Engineer: The site includes the isoleucine at the very end of the target, a bacterial protein related to translation initiation factor SUI1.

The target sequence is MGTNFEDGWKSDNKDPSTEKMSTEIKEPNKHQLHFAKEKRRGKTVTIVKPFYLVKADLQALLKTLKKKLGTGGTIKENSLEFQGDISNTLRTQLEAEGYRFKI

The starting nanobody is EVQLVESGGGLVQPGGSLRLSCAASGFNIKDDLMYWVRQAPGKGLEWVSEIQGESGTTKYPQSVRGRFTISRDNAKNTLYLQMNSLRPEDTAVYYCAKIVWVKLSEETEEEKTVRGQGTLVTVSS

Predicted starting complex, target first:
Amino acid sequence: MGTNFEDGWKSDNKDPSTEKMSTEIKEPNKHQLHFAKEKRRGKTVTIVKPFYLVKADLQALLKTLKKKLGTGGTIKENSLEFQGDISNTLRTQLEAEGYRFKI
Amino acid sequence: EVQLVESGGGLVQPGGSLRLSCAASGFNIKDDLMYWVRQAPGKGLEWVSEIQGESGTTKYPQSVRGRFTISRDNAKNTLYLQMNSLRPEDTAVYYCAKIVWVKLSEETEEEKTVRGQGTLVTVSS
Repeated sequence: MGTNFEDGWKSDNKDPSTEKMSTEIKEPNKHQLHFAKEKRRGKTVTIVKPFYLVKADLQALLKTLKKKLGTGGTIKENSLEFQGDISNTLRTQLEAEGYRFKI
Repeated sequence: EVQLVESGGGLVQPGGSLRLSCAASGFNIKDDLMYWVRQAPGKGLEWVSEIQGESGTTKYPQSVRGRFTISRDNAKNTLYLQMNSLRPEDTAVYYCAKIVWVKLSEETEEEKTVRGQGTLVTVSS
């Protein structure tokens, strides 16, 4: 099976590329995760990203983390979002699941 | 401004020892989680050790456990890495590092890594 992708990144094109971002999958220990925090209606949401997992595995990881942490959480694209200011606890748990953080 | 300056690298024979230093400014090292990381030629960054701020608890990956020791001198605001029983695969540029929170907007913060310029350790016969 061949690829059909066009080389559209030439500088003189008005619409240079429609290629999707990479869908690369990585083992947990090849991740380089980092945290962000957002205030939403005065409450902190802790965000961890990026994950390189198939959707089913990311959903399973979320379920495991929600159970271990006892807090609400959701998936947004390649990120996990959790209620509260919990980056320290979340780091410990993700390391226990074999994930690595960007340093 | 947070700054980290590594020193103490050099050429050492296998089985030798070397002590790296990291002079910190703009924060107190006793309060923060601090790291040593390394980058071997043509490779990505590898975590080498960490020390927790207040508790002083240390952690190491298996590759260096028993050979490397992280420590600090809070009065000098300096982090150290004692490296013993050095092997050729320990050859790398070594960096000390910390995580800071950067405010991107009134509602958003993000982690960023601060590292120094690095210090080269070469382990060779």

How do they meet?

Analyst: That residue, Ile103, lies against binder Tyr35, Val37, Trp47 and Thr113, while CDR3 pairs with the target strand from Phe35 to Lys39. Numbering is sequential along each chain. All structures and binding outcomes here are computed predictions, not assay measurements.

Engineer: What does p.Trp101Val in CDR3 do?

Analyst: It is predicted to impair binding. Tryptophan covers target Phe35, Ala36, Lys37 and Ser87. Valine is probably too small for that patch, and the design has no reliable placement.

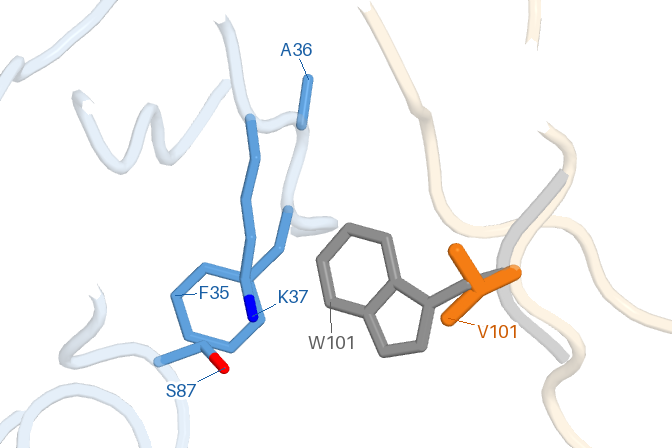
The mutation p.Trp101Val, old side chain gray and new orange, with target Phe35, Ala36, Lys37 and Ser87 in blue. Throughout, dashed lines are the polar contacts of just the one model drawn; a bond that most other predictions lack is treated as absent in the text.

Engineer: And p.Lys59Asp in CDR2?

Analyst: Computed binding is about the same. The salt bridge to target Glu95 goes and aspartate makes no lasting contact, so that bridge seems dispensable.

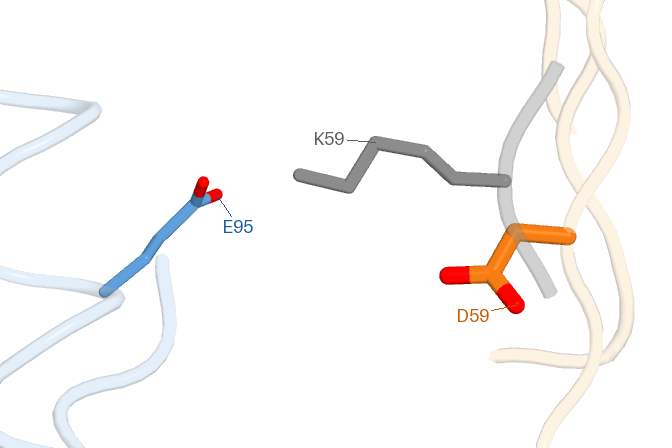
The mutation p.Lys59Asp with target Glu95.

Engineer: What about p.Trp101Arg?

Analyst: It is predicted to bind far worse, with no dependable pose. Arginine probably fits the tryptophan's patch poorly and brings positive charge near target Lys37.

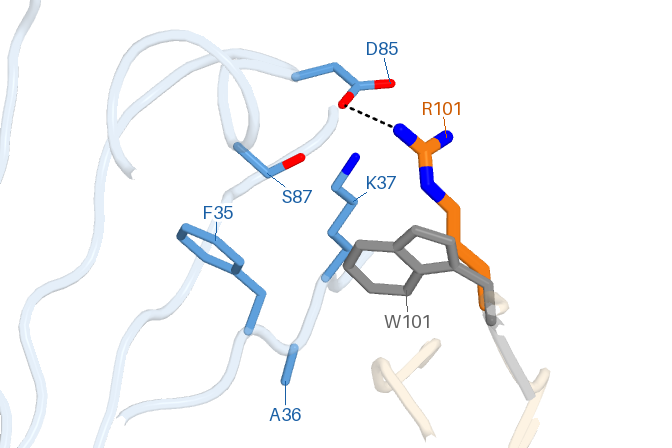
The mutation p.Trp101Arg with target Phe35, Ala36, Lys37, Asp85 and Ser87.

Engineer: Further along CDR3, how does p.Glu110Tyr fare?

Analyst: Computed binding goes down sharply. Glutamate hydrogen-bonds to target His34 and rests against it and Ala36. A bulky ring may not fit there, though the new pose is uncertain.

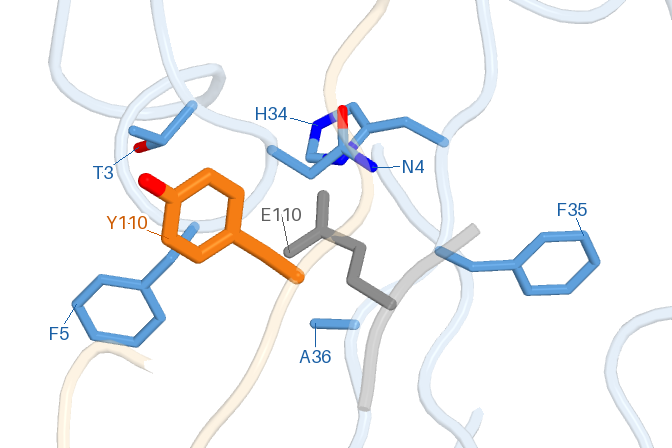
The mutation p.Glu110Tyr with target Phe5, His34, Phe35 and Ala36.

Engineer: And p.Glu110Asp?

Analyst: This too is predicted to bind far worse, and cannot be placed reliably. The charge is kept, which suggests that glutamate's length or backbone preference matters beside target His34 and Ala36.

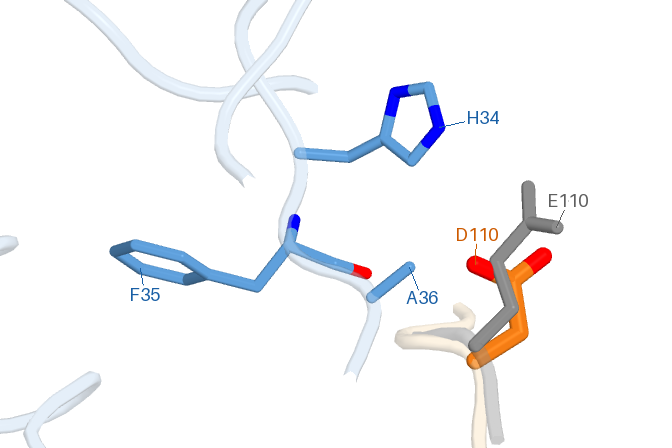
The mutation p.Glu110Asp with target His34, Phe35 and Ala36.

Engineer: What happens next door with p.Glu111Phe?

Analyst: It is predicted to impair binding greatly, leaving the pose unresolved. Glutamate lies against target Phe35, hydrogen-bonds to its backbone and forms a salt bridge with target Arg91. Phenylalanine cannot supply that charge pairing, a likely part of the cost.

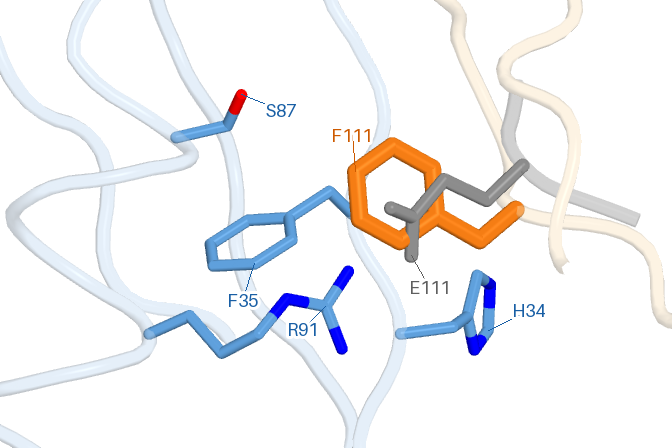
The mutation p.Glu111Phe, laid onto the earlier pose, with target His34, Phe35, Ser87 and Arg91.

Engineer: And p.Glu109Trp, also in CDR3?

Analyst: Computed binding holds roughly level. The backbone hydrogen bond to target Lys37 survives. The ring now leans on target Lys37 and Lys39, and binder Thr108 meets target Glu38, without evident benefit.

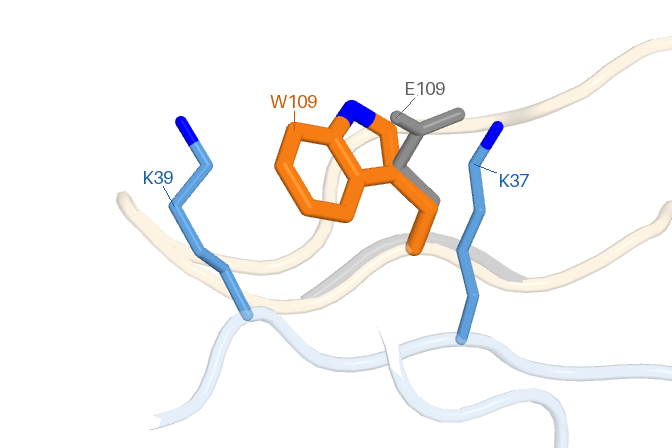
The mutation p.Glu109Trp with target Lys37 and Lys39.

Engineer: What about p.Lys103Pro in the binder's CDR3?

Analyst: It is predicted to bind far worse, with no settled pose. This lysine has no lasting target contact, so contacts don't explain the result. Proline may distort the loop.

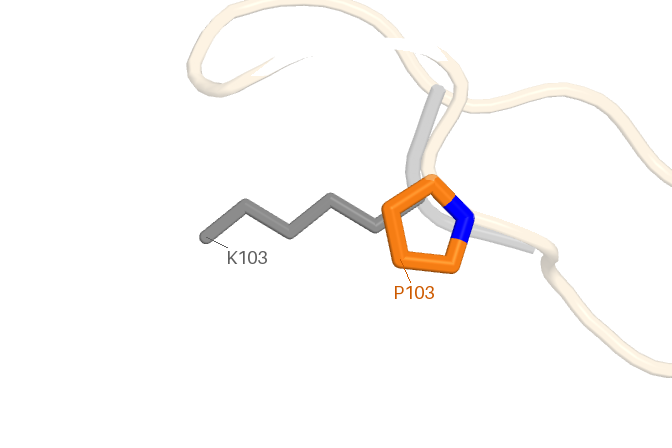
The binder mutation p.Lys103Pro, with no target residue close enough to draw.

Engineer: How does p.Glu110Asn do?

Analyst: Computed binding goes down steeply, and the placement is again uncertain. Like aspartate, asparagine is shorter than glutamate and less suited to strands, so it may sit poorly against target His34 and Ala36.

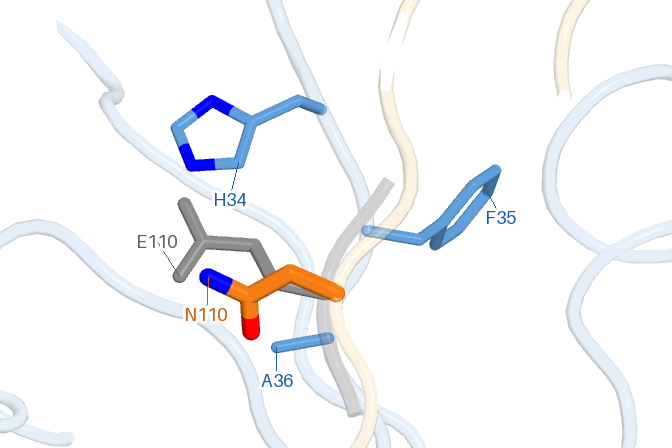
The mutation p.Glu110Asn with target His34, Phe35 and Ala36.

Engineer: And p.Trp101Lys?

Analyst: It is predicted to bind worse. The ring's packing gives way to a positive charge near target Lys37, although binder Glu109 gains a salt bridge to that residue. Together, the substitutions here suggest that the patch prefers a broad aromatic face.

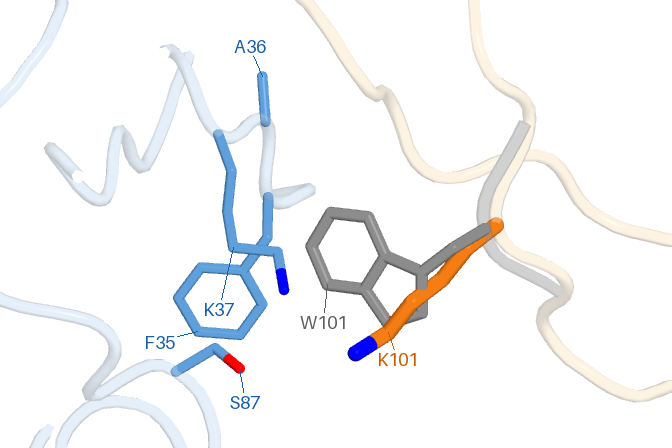
The mutation p.Trp101Lys with target Phe35, Ala36, Lys37 and Ser87.

Engineer: Back in CDR2, what does p.Lys59Thr do?

Analyst: Predicted binding is essentially unchanged, so the starting design remains the current lead. The bridge to target Glu95 is lost again, while binder Leu33 meets target Arg91 and binder Leu45 meets target Ile103.

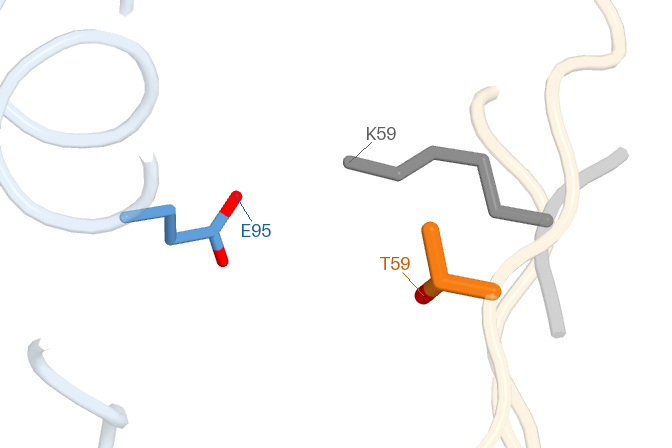
The mutation p.Lys59Thr with target Glu95.

Engineer: What about p.Thr113Pro, late in CDR3?

Analyst: It is predicted to improve binding, and this design becomes the current lead. Threonine touches target Ile103, whereas proline reaches both it and Lys102. The compact nonpolar ring may suit the chain end and steady the binder's backbone.

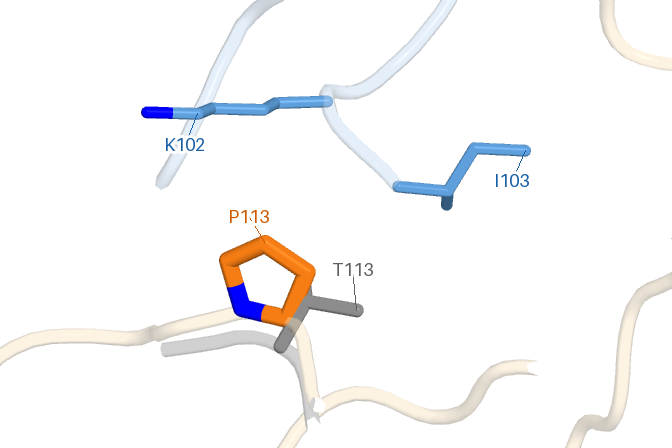
The mutation p.Thr113Pro with target Lys102 and Ile103.

Engineer: On that background, how does p.Glu109Asp fare?

Analyst: It is predicted to bind far worse than the current lead, with no trustworthy pose. Glutamate bonds to target Lys37 through its backbone, as tryptophan does here. Aspartate favors strands less than either and may disrupt that pairing.

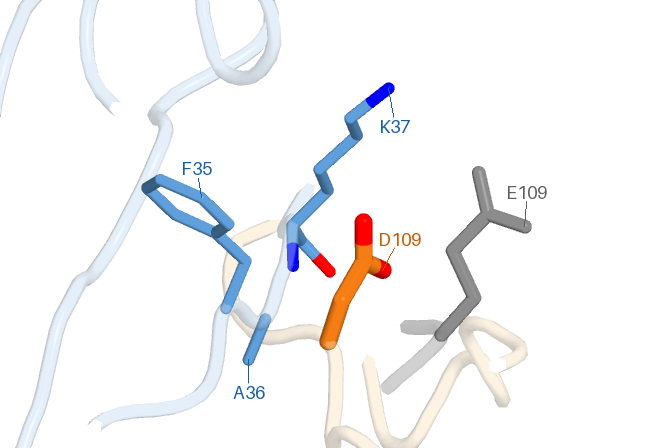
The mutation p.Glu109Asp, laid onto the earlier pose, with target Phe35, Ala36 and Lys37.

Engineer: And p.Ile99Leu, early in CDR3?

Analyst: Computed binding goes up, so the mutation joins Pro113 in the current lead. Isoleucine only grazes target Lys102 and Ile103, while leucine settles against Ile103, perhaps because it branches further out. Binder Glu110 loses its contacts with target His34, and binder Glu111 loses a hydrogen bond to target Phe35 while keeping their backbone pairing. Those lost contacts therefore seem inessential.

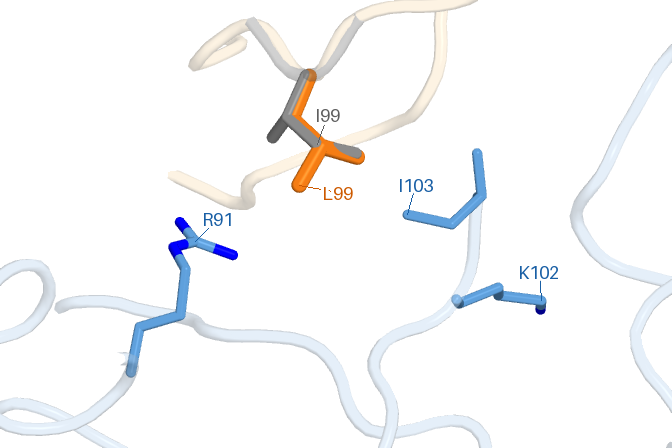
The mutation p.Ile99Leu, with the old binder laid onto the new pose, beside target Arg91, Lys102 and Ile103.

Engineer: What does p.Glu107Asp do in the middle of CDR3?

Analyst: Computed binding stays about the same, and the current lead keeps glutamate. Either residue rests against target Lys39 and pairs with its backbone, so length seems to matter little here. The pose shifts, and binder Glu110 regains its contacts with target His34.

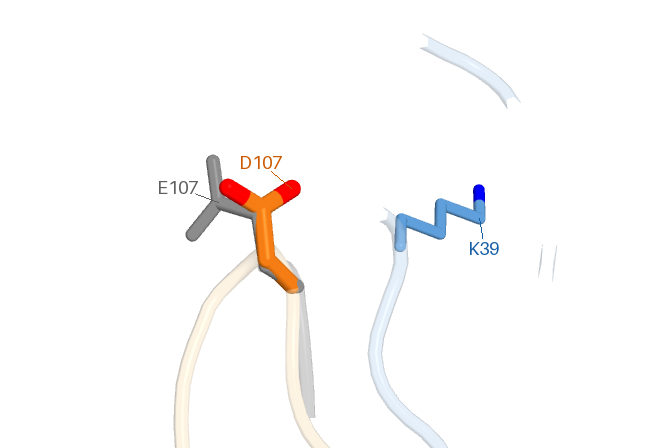
The mutation p.Glu107Asp with target Lys39.

Engineer: And p.Pro113Tyr?

Analyst: It is predicted to impair binding severely. Proline sits against target Ile103 in the current lead, while tyrosine yields no reliable pose. Its large ring may crowd the chain end.

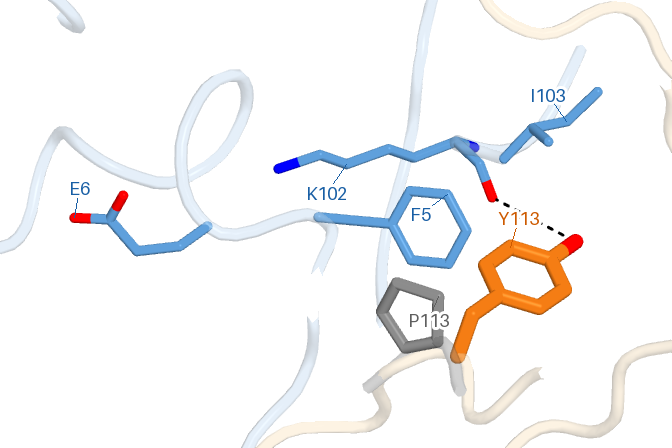
The mutation p.Pro113Tyr with target Phe5, Glu6, Lys102 and Ile103.

Engineer: Which design ranks highest overall?

Analyst: The one carrying p.Ile99Leu + p.Thr113Pro, which is predicted to bind far better than the start and has a confidently modelled interface.

Its sequence is EVQLVESGGGLVQPGGSLRLSCAASGFNIKDDLMYWVRQAPGKGLEWVSEIQGESGTTKYPQSVRGRFTISRDNAKNTLYLQMNSLRPEDTAVYYCAKLVWVKLSEETEEEKPVRGQGTLVTVSS

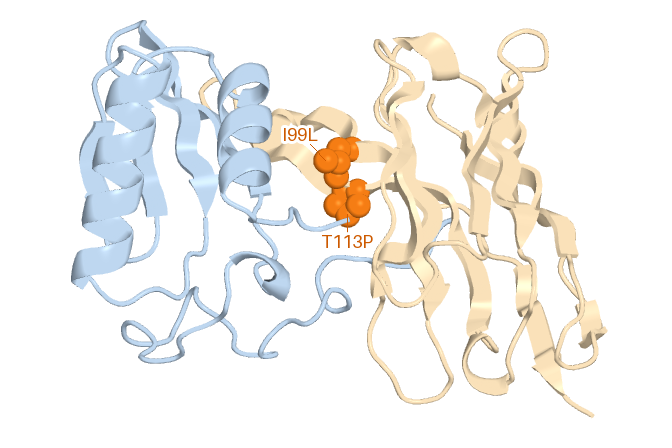
The whole final complex, target pale blue and binder pale orange, with the side chains from p.Ile99Leu + p.Thr113Pro as orange spheres.

Engineer: So what does this target want from a binder?

Analyst: The predictions favor a snug, largely nonpolar cradle for target Ile103, formed by binder Tyr35, Val37, Leu99 and Pro113, with binder Arg115 hydrogen-bonding to its backbone. Nearby, target Arg100 rests on binder Trp47 and forms a salt bridge with binder Glu50.

Along the target strand, they favor backbone pairing through binder positions 107, 109 and 111, a broad tryptophan at 101, glutamate at 110 against target Ala36, and glutamate at 111 facing target Arg91. Binder position 59 is tolerant, 107 accepts aspartate and 109 accepts tryptophan.

In the binder, they disfavor small or positive side chains at 101, proline at 103, aspartate at 109, shorter side chains at 110, and bulky aromatics at 110, 111 or 113.